# Designing a minibinder against a SlyX homolog

A phenylalanine stands out near one end of a long helical site on the SlyX homolog from Gammaproteobacteria. Beyond its ring lie a glutamine-rich middle and a more hydrophobic stretch. The binder, an 81-residue minibinder, meets this surface with two helices.

Target sequence: MTQFKNPDALIARVDDLESQLAFQEDTIEALNKQVQAQSQEIELLRRHIELLATKVAPIVERSGIEQFNADNERPPHY

Starting binder: MSRRARLRRLLARVLGALIRPFMRRQKRRNARLFSRLMRRAGSSPNRRRQARAVQRAMDRRQRNIARQLMAIARRVMRRLA

Modelled complex:
Amino acid sequence: MTQFKNPDALIARVDDLESQLAFQEDTIEALNKQVQAQSQEIELLRRHIELLATKVAPIVERSGIEQFNADNERPPHY
Amino acid sequence: MSRRARLRRLLARVLGALIRPFMRRQKRRNARLFSRLMRRAGSSPNRRRQARAVQRAMDRRQRNIARQLMAIARRVMRRLA
Repeated sequence: MTQFKNPDALIARVDDLESQLAFQEDTIEALNKQVQAQSQEIELLRRHIELLATKVAPIVERSGIEQFNADNERPPHY
Repeated sequence: MSRRARLRRLLARVLGALIRPFMRRQKRRNARLFSRLMRRAGSSPNRRRQARAVQRAMDRRQRNIARQLMAIARRVMRRLA
């Protein structure tokens, strides 16, 4: 292999590989932090959607009842 | 249209209004990560290829998150049908 007849070429290749490894390690760290943050925010959004659903369900049920009661001309005090 | 149907349509609009800004925020976050990686990559072809591969993976994840959130929203709407 002609690339290994020159010690300086081998040293340069090792230096490049070490630099590439450092970049990959930094990349993995940044990705891990971002994925973990995104996962936490997704779970929070999911919980907020479910909470909204639990607060709306009684209103939908009550609207059916209030429509029936509105036919009986109940006061709109609320 | 019945009052219940109007309330269900309103809920659907509210859920969309929650999900769309969230997805836009995550897309901006992904773009910032890609910009940082490209700056650190400089002119290195190998590092630039790696940054673009990361971008493609985050774009796939973005689409998967959108599908997941829409499935949750649809499940919620079915319970109120």

All structures and binding outcomes here are computed rather than measured, so they may be mistaken. Each mutant is made from the current lead, initially the starting binder, and its substitutions are discarded unless stated otherwise. Target residues are labelled as such; all others are the binder's.

## 1. R29H, R47L, R61F

Q: R29 forms a salt bridge with target E41, R47 hydrogen-bonds to target S19, and R61 to target Q38 and S39. Do R29H, R47L and R61F reduce affinity?

A: Yes, predicted affinity decreases. L47 rests against target Q20 and F23, but H29 and F61 make only marginal contact. Losing polar bonds at all three positions probably accounts for the decline.

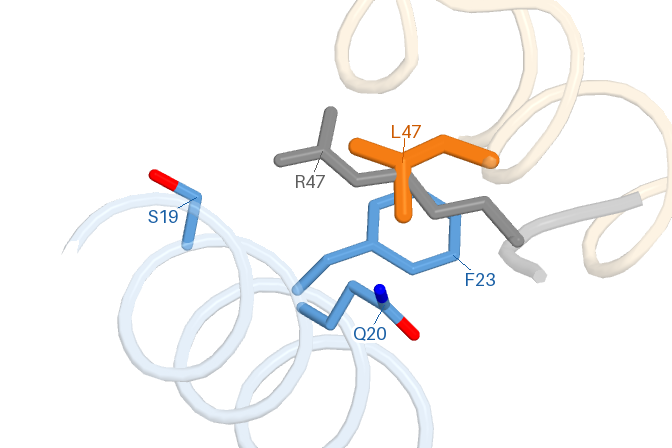
R47L is shown with the old side chain in gray, the new one in orange, and target S19, Q20 and F23 in blue. In every panel, a dashed line is a polar contact in that particular model; the description keeps to bonds found in a majority of the models.

## 2. Q50M, I72A, R75Y

Q: Q50 touches target F23 and Q24, I72 touches target R46, and R75 pairs with target E50. Does the Q50M, I72A, R75Y mutant bind more tightly than the current lead?

A: No, less tightly, as modelled. M50 adds target T27, but A72 only grazes target I49 and Y75 has no stable partner. The lost packing and salt bridge may outweigh the gain.

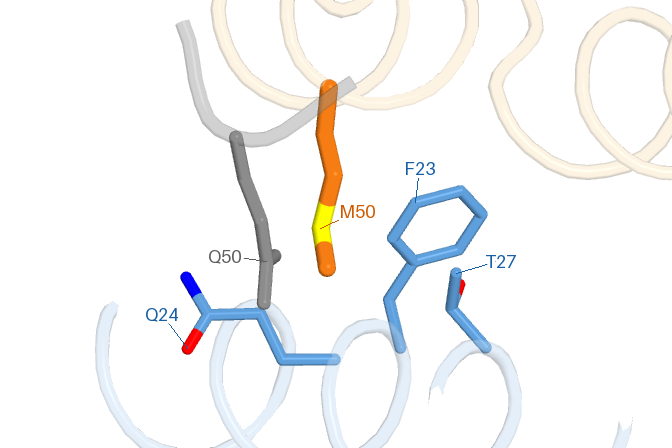
Q50M appears beside target F23, Q24 and T27.

## 3. A41K, Q50E, R79N

Q: A41 and Q50 both touch target F23, while R79 pairs with target E50. Is the A41K, Q50E, R79N mutant an upgrade or a downgrade for binding?

A: A large predicted downgrade. No reliable complex emerges, so contacts cannot explain it, though burying two new charges beside an aromatic ring could be costly.

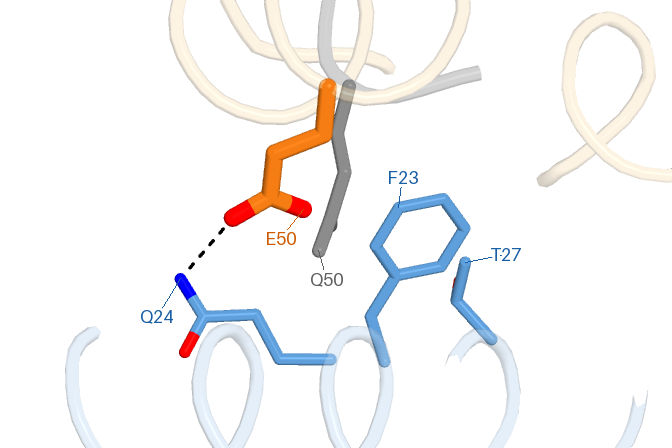
Q50E is drawn with target F23, Q24 and T27.

## 4. R36M, I65L, V76L

Q: R36 grazes target Q34, I65 meets target I42, and V76 meets target A53. Does the R36M, I65L, V76L mutant hold on more tightly?

A: Seemingly not; its predicted grip loosens. Both leucines retain those partners and M36 grazes target A30, but L11 loses target V56 and I72 loses target R46. Even conservative changes of shape may disturb nearby packing.

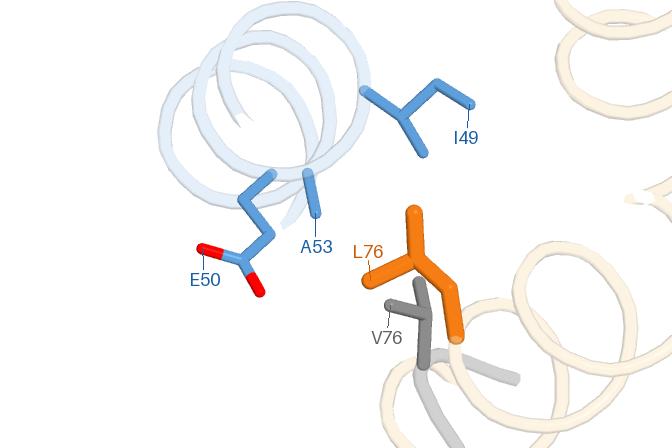
V76L appears with target I49, E50 and A53.

## 5. L37R, R40K, R61L

Q: L37 rests on target T27, R40 on target F23, and R61 bonds to target Q38 and S39. Do L37R, R40K and R61L reduce affinity?

A: No, computed affinity seems steady. R37 and K40 both form salt bridges with target D26, and R37 hydrogen-bonds to target T27. These gains may offset the bonds that L61 cannot make.

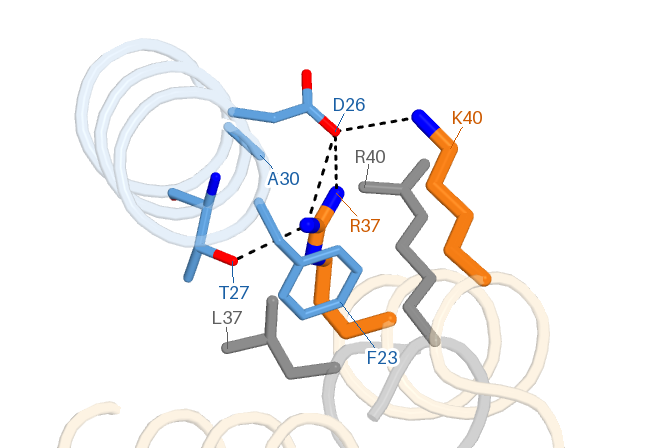
L37R and R40K are shown with target F23, D26 and T27.

## 6. L11W, Q50L, R79T

Q: L11 touches target L52 and V56, Q50 touches target F23 and Q24, and R79 pairs with target E50. Does the L11W, Q50L, R79T mutant bind more tightly?

A: No, about as tightly in the prediction. W11 also reaches target A53, L50 keeps only target F23, and T79 loses the salt bridge. Extra hydrophobic contact plausibly balances the losses.

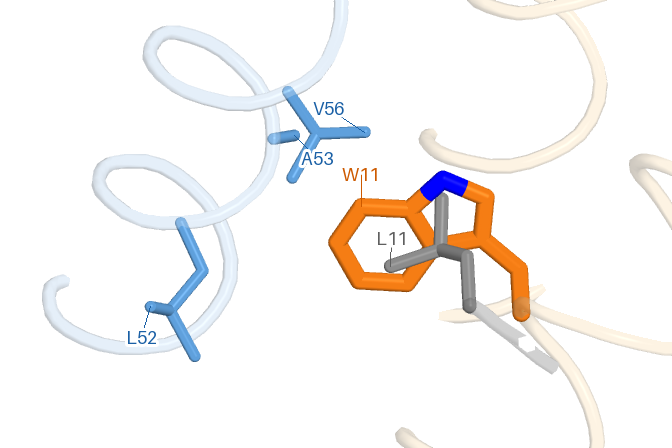
L11W appears beside target L52, A53 and V56.

## 7. R3Y, I19L, M58R

Q: R3, I19 and M58 touch target S63, I49 and L31, respectively. Is the R3Y, I19L, M58R mutant an upgrade or a downgrade?

A: A predicted downgrade. Y3 moves to target I59 and L19 to target L45. R58 hydrogen-bonds to target Q34 and Q38, but R29, N30 and L33 lose contacts there, suggesting competition for the same glutamines.

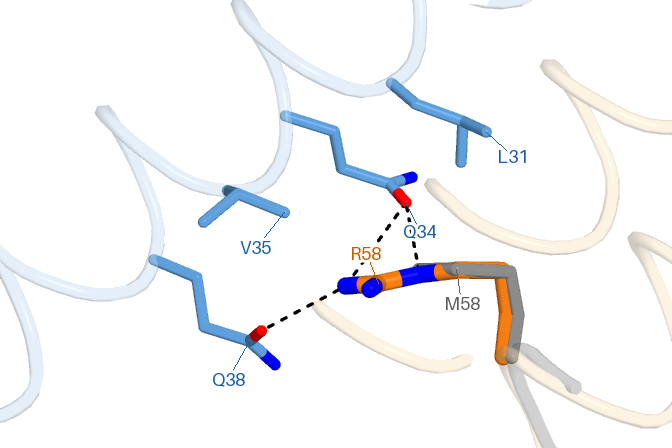
M58R is shown with target L31, Q34 and Q38, with the old binder overlaid on the new pose.

## 8. N30L, L33T, V54M

Q: N30 hydrogen-bonds to target Q34 and Q38, L33 touches target Q34, and V54 touches target L31. Does the N30L, L33T, V54M mutant hold on more tightly?

A: Seemingly not; its modelled grip loosens sharply. T33 bonds to target Q34 and M54 shifts to target T27, while L30 hardly makes contact. Leucine resembles asparagine in size but lacks its hydrogen-bonding amide, a likely contributor.

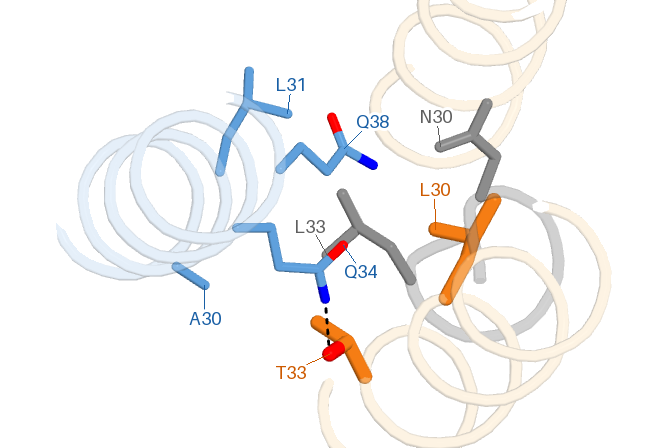
L33T and N30L appear with target L31, Q34 and Q38.

## 9. I19F, Q50P, V76G

Q: I19 meets target I49, Q50 meets target F23 and Q24, and V76 meets target A53. Do I19F, Q50P and V76G reduce affinity?

A: Yes, predicted affinity falls. F19 keeps target I49 and P50 keeps target F23, but G76 makes little contact and the binder shifts. Proline and glycine both disfavor helices and may unsettle the second one.

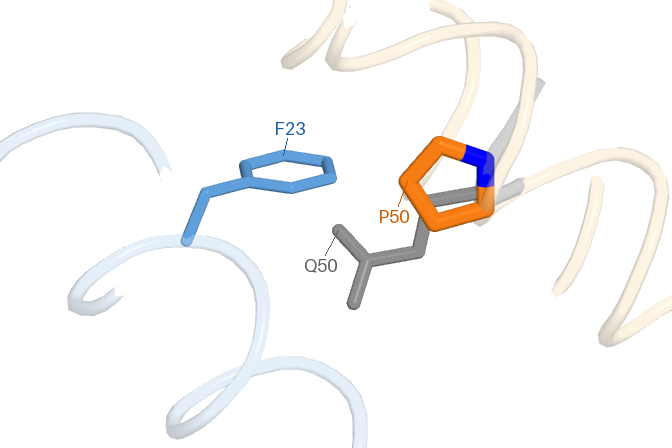
Q50P is shown beside target F23, with the old binder overlaid on the new pose.

## 10. F22E, R40K, R47K

Q: F22 covers target E41, I42 and L45. R40 and R47 touch target F23, and R47 bonds to target S19. Does the F22E, R40K, R47K mutant bind more tightly?

A: Yes, more tightly by prediction, and it becomes the current lead. Both lysines retain target F23, and K47 bonds to target S19 while adding target Q20. Q50 gains a hydrogen bond to target Q24, and Q26 and M58 gain packing. E22 keeps target L45 but sits near the like-charged target E41, so a better fit elsewhere may outweigh some repulsion.

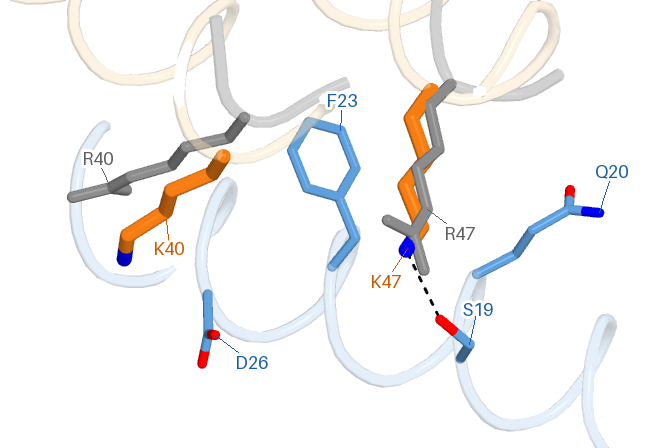
R47K and R40K appear with target S19, Q20, F23 and D26.

## 11. R36Q, L37A, R79F

Q: R36 now grazes target A30, L37 rests on target T27, and R79 has no stable partner. Is the R36Q, L37A, R79F mutant an upgrade or a downgrade?

A: A computed downgrade. Neither Q36 nor F79 engages the target, and A37 only brushes target F23. Alanine is probably too short to fill leucine's place.

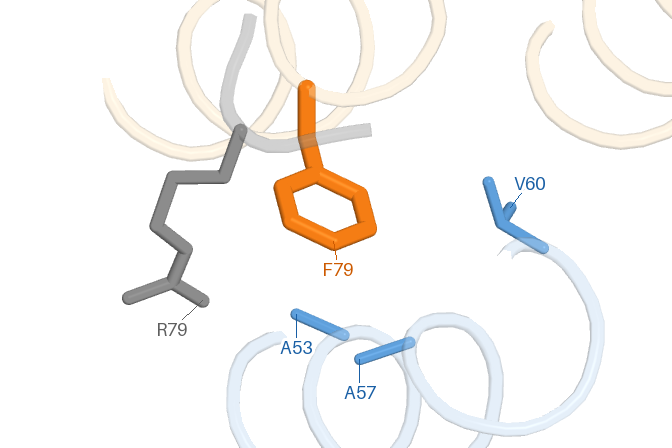
R79F is drawn with target A53, A57 and V60.

## 12. K47V, R61V, I65L

Q: K47 bonds to target S19, R61 bonds to target Q38 and S39, and I65 touches target I42. Does the K47V, R61V, I65L mutant hold on more tightly?

A: Seemingly not; its predicted grip is far looser. There is no trustworthy pose to inspect, but valine side chains cannot hydrogen-bond and suit helices poorly, and either could matter.

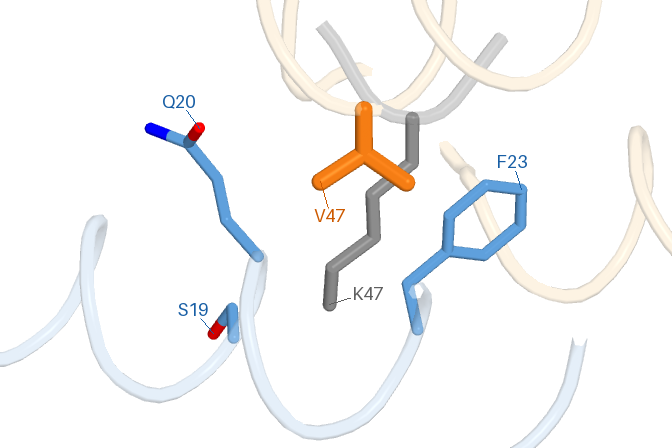
K47V is drawn with target S19, Q20 and F23.

## 13. L18D, E22K, N30L

Q: L18 brushes target L45 and L52, E22 lies by target E41 and L45, and N30 bonds to target Q34 and Q38. Do L18D, E22K and N30L reduce affinity?

A: Yes, predicted affinity drops steeply, and the contacts cannot be assigned with confidence. Any relief of repulsion by K22 may be overwhelmed by placing aspartate near leucines and removing the N30 amide.

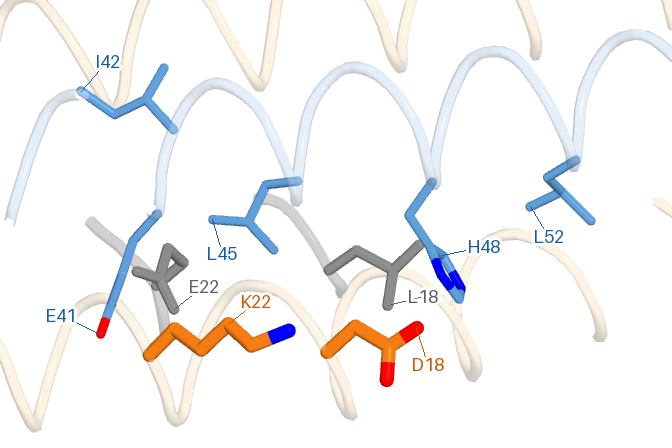
E22K and L18D are drawn with target E41, L45 and L52.

## 14. R36L, K47R, R61L

Q: R36 grazes target A30, K47 contacts target S19, Q20 and F23, and R61 bonds to target Q38 and S39. Does the R36L, K47R, R61L mutant bind more tightly?

A: No, far less tightly, as modelled. L36 and L61 find no stable partners, and R47 bonds to the backbone of target S19 but loses target Q20. Unlike in mutant 5, R61L comes without new salt bridges, which may explain the contrast.

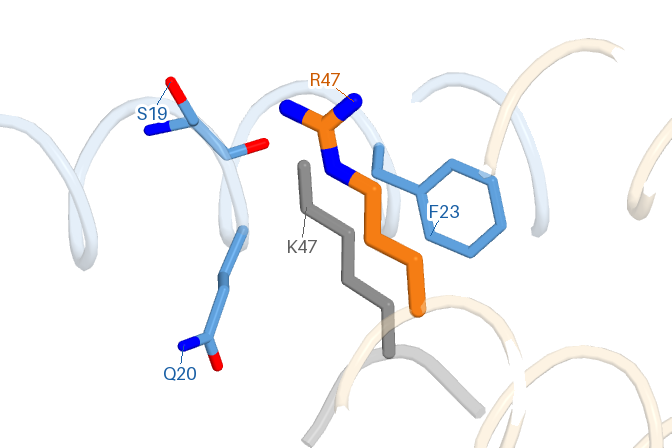
K47R appears beside target S19, Q20 and F23.

## 15. R3A, R25K, L33V

Q: R3 grazes target S63, R25 has no stable partner, and L33 rests on target L31 and Q34. Is the R3A, R25K, L33V mutant an upgrade or a downgrade?

A: A predicted downgrade. K25 gains a salt bridge with target E41, but A3 disengages and V33 loses target L31. Q50 also loses its bond to target Q24, and M58 its contact with target V35. Together these losses probably outweigh one ion pair.

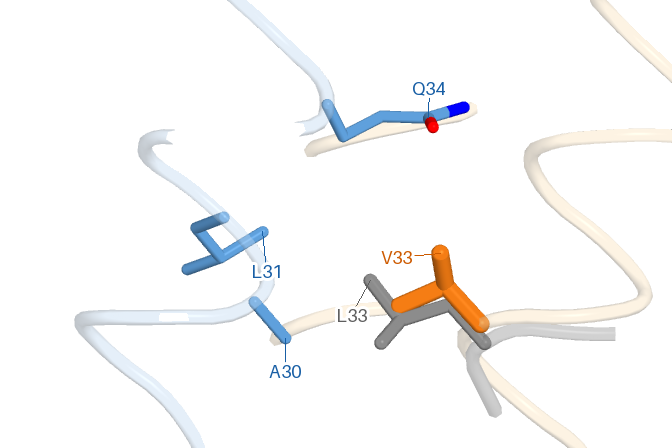
L33V appears with target A30, L31 and Q34.

## 16. Q26K, K40M, N46H

Q: Q26 hydrogen-bonds to target Q38 and E41, K40 touches target F23, and N46 touches target Q20. Does the Q26K, K40M, N46H mutant hold on more tightly?

A: Seemingly not; its computed grip loosens greatly. K26 pairs with target E41, M40 adds target D26, and H46 bonds to target Q20. Lost hydrogen bonds to target Q38 and Q24 may contribute, but the contacts do not fully explain so large a drop.

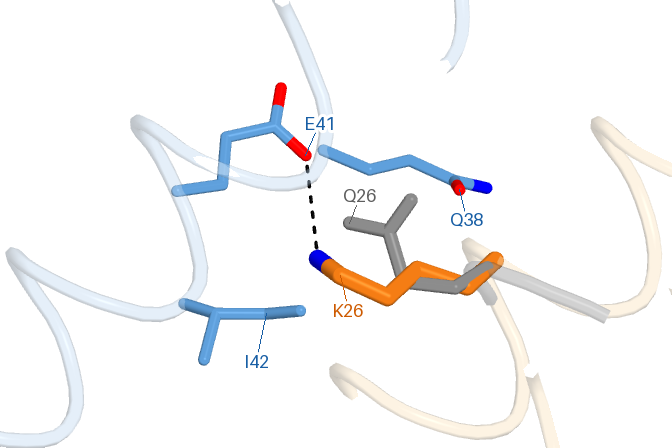
Q26K is shown with target Q38, E41 and I42.

## 17. R3M, R61N, V76W

Q: R3 grazes target S63, R61 contacts target V35, Q38 and S39, and V76 touches target A53. Do R3M, R61N and V76W reduce affinity?

A: Yes, modelled affinity decreases. M3 and W76 find no new partners, and N61 only brushes target Q38. Asparagine is polar but probably lacks the reach to replace arginine.

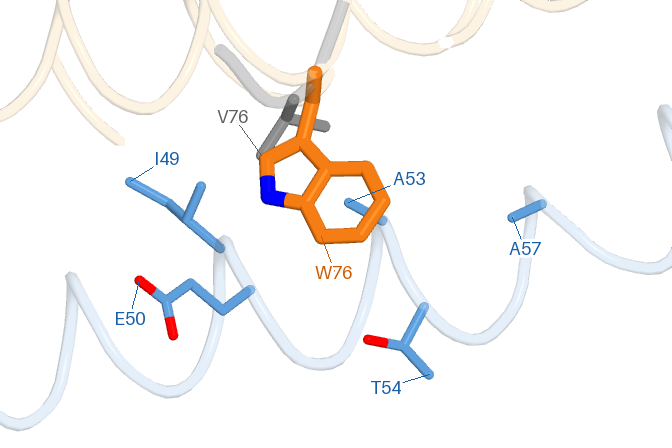
V76W appears with target I49, E50, A53 and A57.

## 18. Q26S, L33Y, V54Y

Q: Q26 bonds to target Q38 and E41, while L33 and V54 share target L31. Does the Q26S, L33Y, V54Y mutant bind more tightly?

A: No, far less tightly in the prediction. S26 bonds only to target Q38, and both tyrosines reach target A30. N30 loses its bond to target Q38, and Q50 its bond to target Q24. The shorter serine and bulky rings may disrupt the polar network.

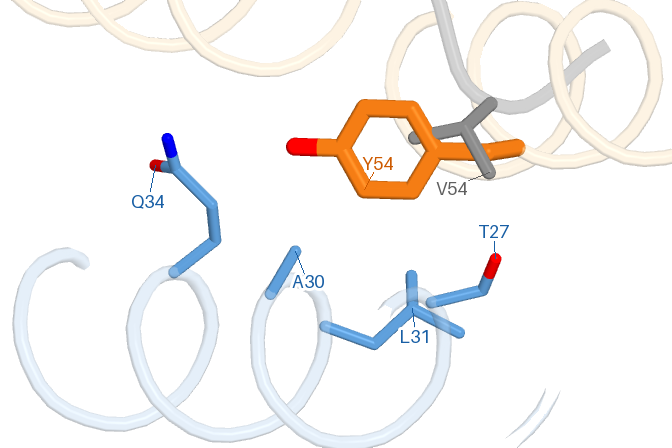
V54Y is shown with target T27, A30, L31 and Q34.

## 19. R8L, A57G, I72F

Q: R8 and A57 have no stable partners, and I72 touches target R46. Is the R8L, A57G, I72F mutant an upgrade or a downgrade?

A: A predicted upgrade, and it becomes the current lead. L8 reaches target V60, F72 spreads across target R46, I49 and E50, and G57 stays unengaged. The added packing probably outweighs V76 losing target A53 and R75 approaching the like-charged target R46.

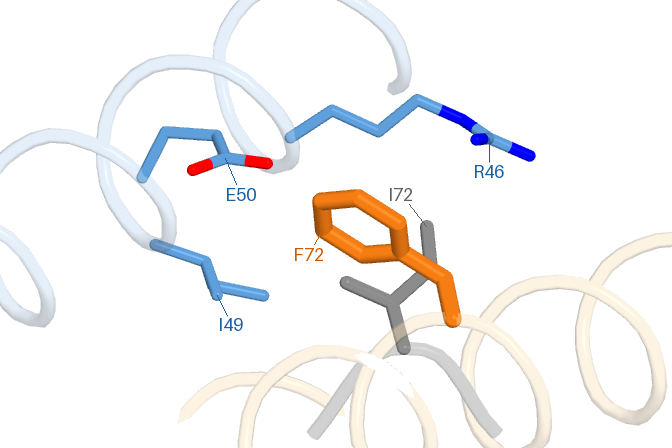
I72F appears beside target R46, I49 and E50.

## What this target wants from a binder

The best design overall is mutant 19, which carries R8L, F22E, R40K, R47K, A57G and I72F. It is predicted to bind better than the starting binder, with a confidently modelled interface.

Final binder: MSRRARLLRLLARVLGALIRPEMRRQKRRNARLFSRLMRKAGSSPNKRRQARAVQRGMDRRQRNIARQLMAFARRVMRRLA

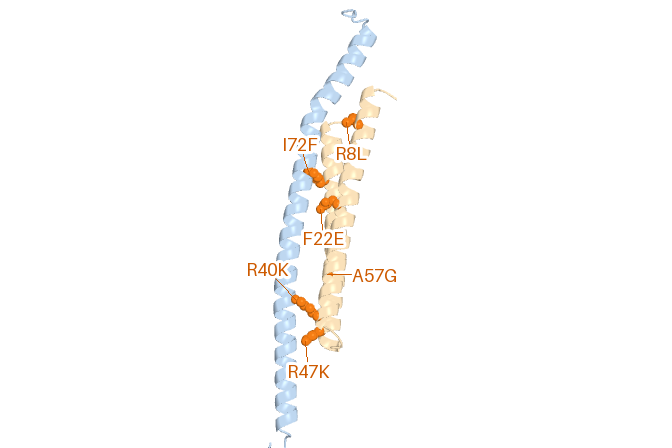
The final complex shows the target in pale blue and the binder in pale orange, with side chains changed from the start as orange spheres.

Substitutions came in threes, so individual roles remain inferences. Around target F23, the predictions favor K40 and K47, whose long carbon chains can lie against the ring, alongside a small A41 and an uncharged Q50. Position 37 seems to need enough length to reach target T27.

In the middle, they favor the amides of Q26 and N30 and the long reach of R61, which together hydrogen-bond to target Q34, Q38, S39 and E41. L33 and M58 pack alongside, and R29 pairs with target E41. Every mutant replacing Q26 or N30 fares far worse, and replacing R61 breaks even only alongside new salt bridges to target D26.

Along target I42 to V60, they favor hydrophobic side chains: L8, L11, L15, I19, I65, L69, an aromatic F72 and L80. They disfavor proline or glycine at contact positions, tyrosines crowding the middle, and trading established hydrogen bonds or packing for a lone salt bridge.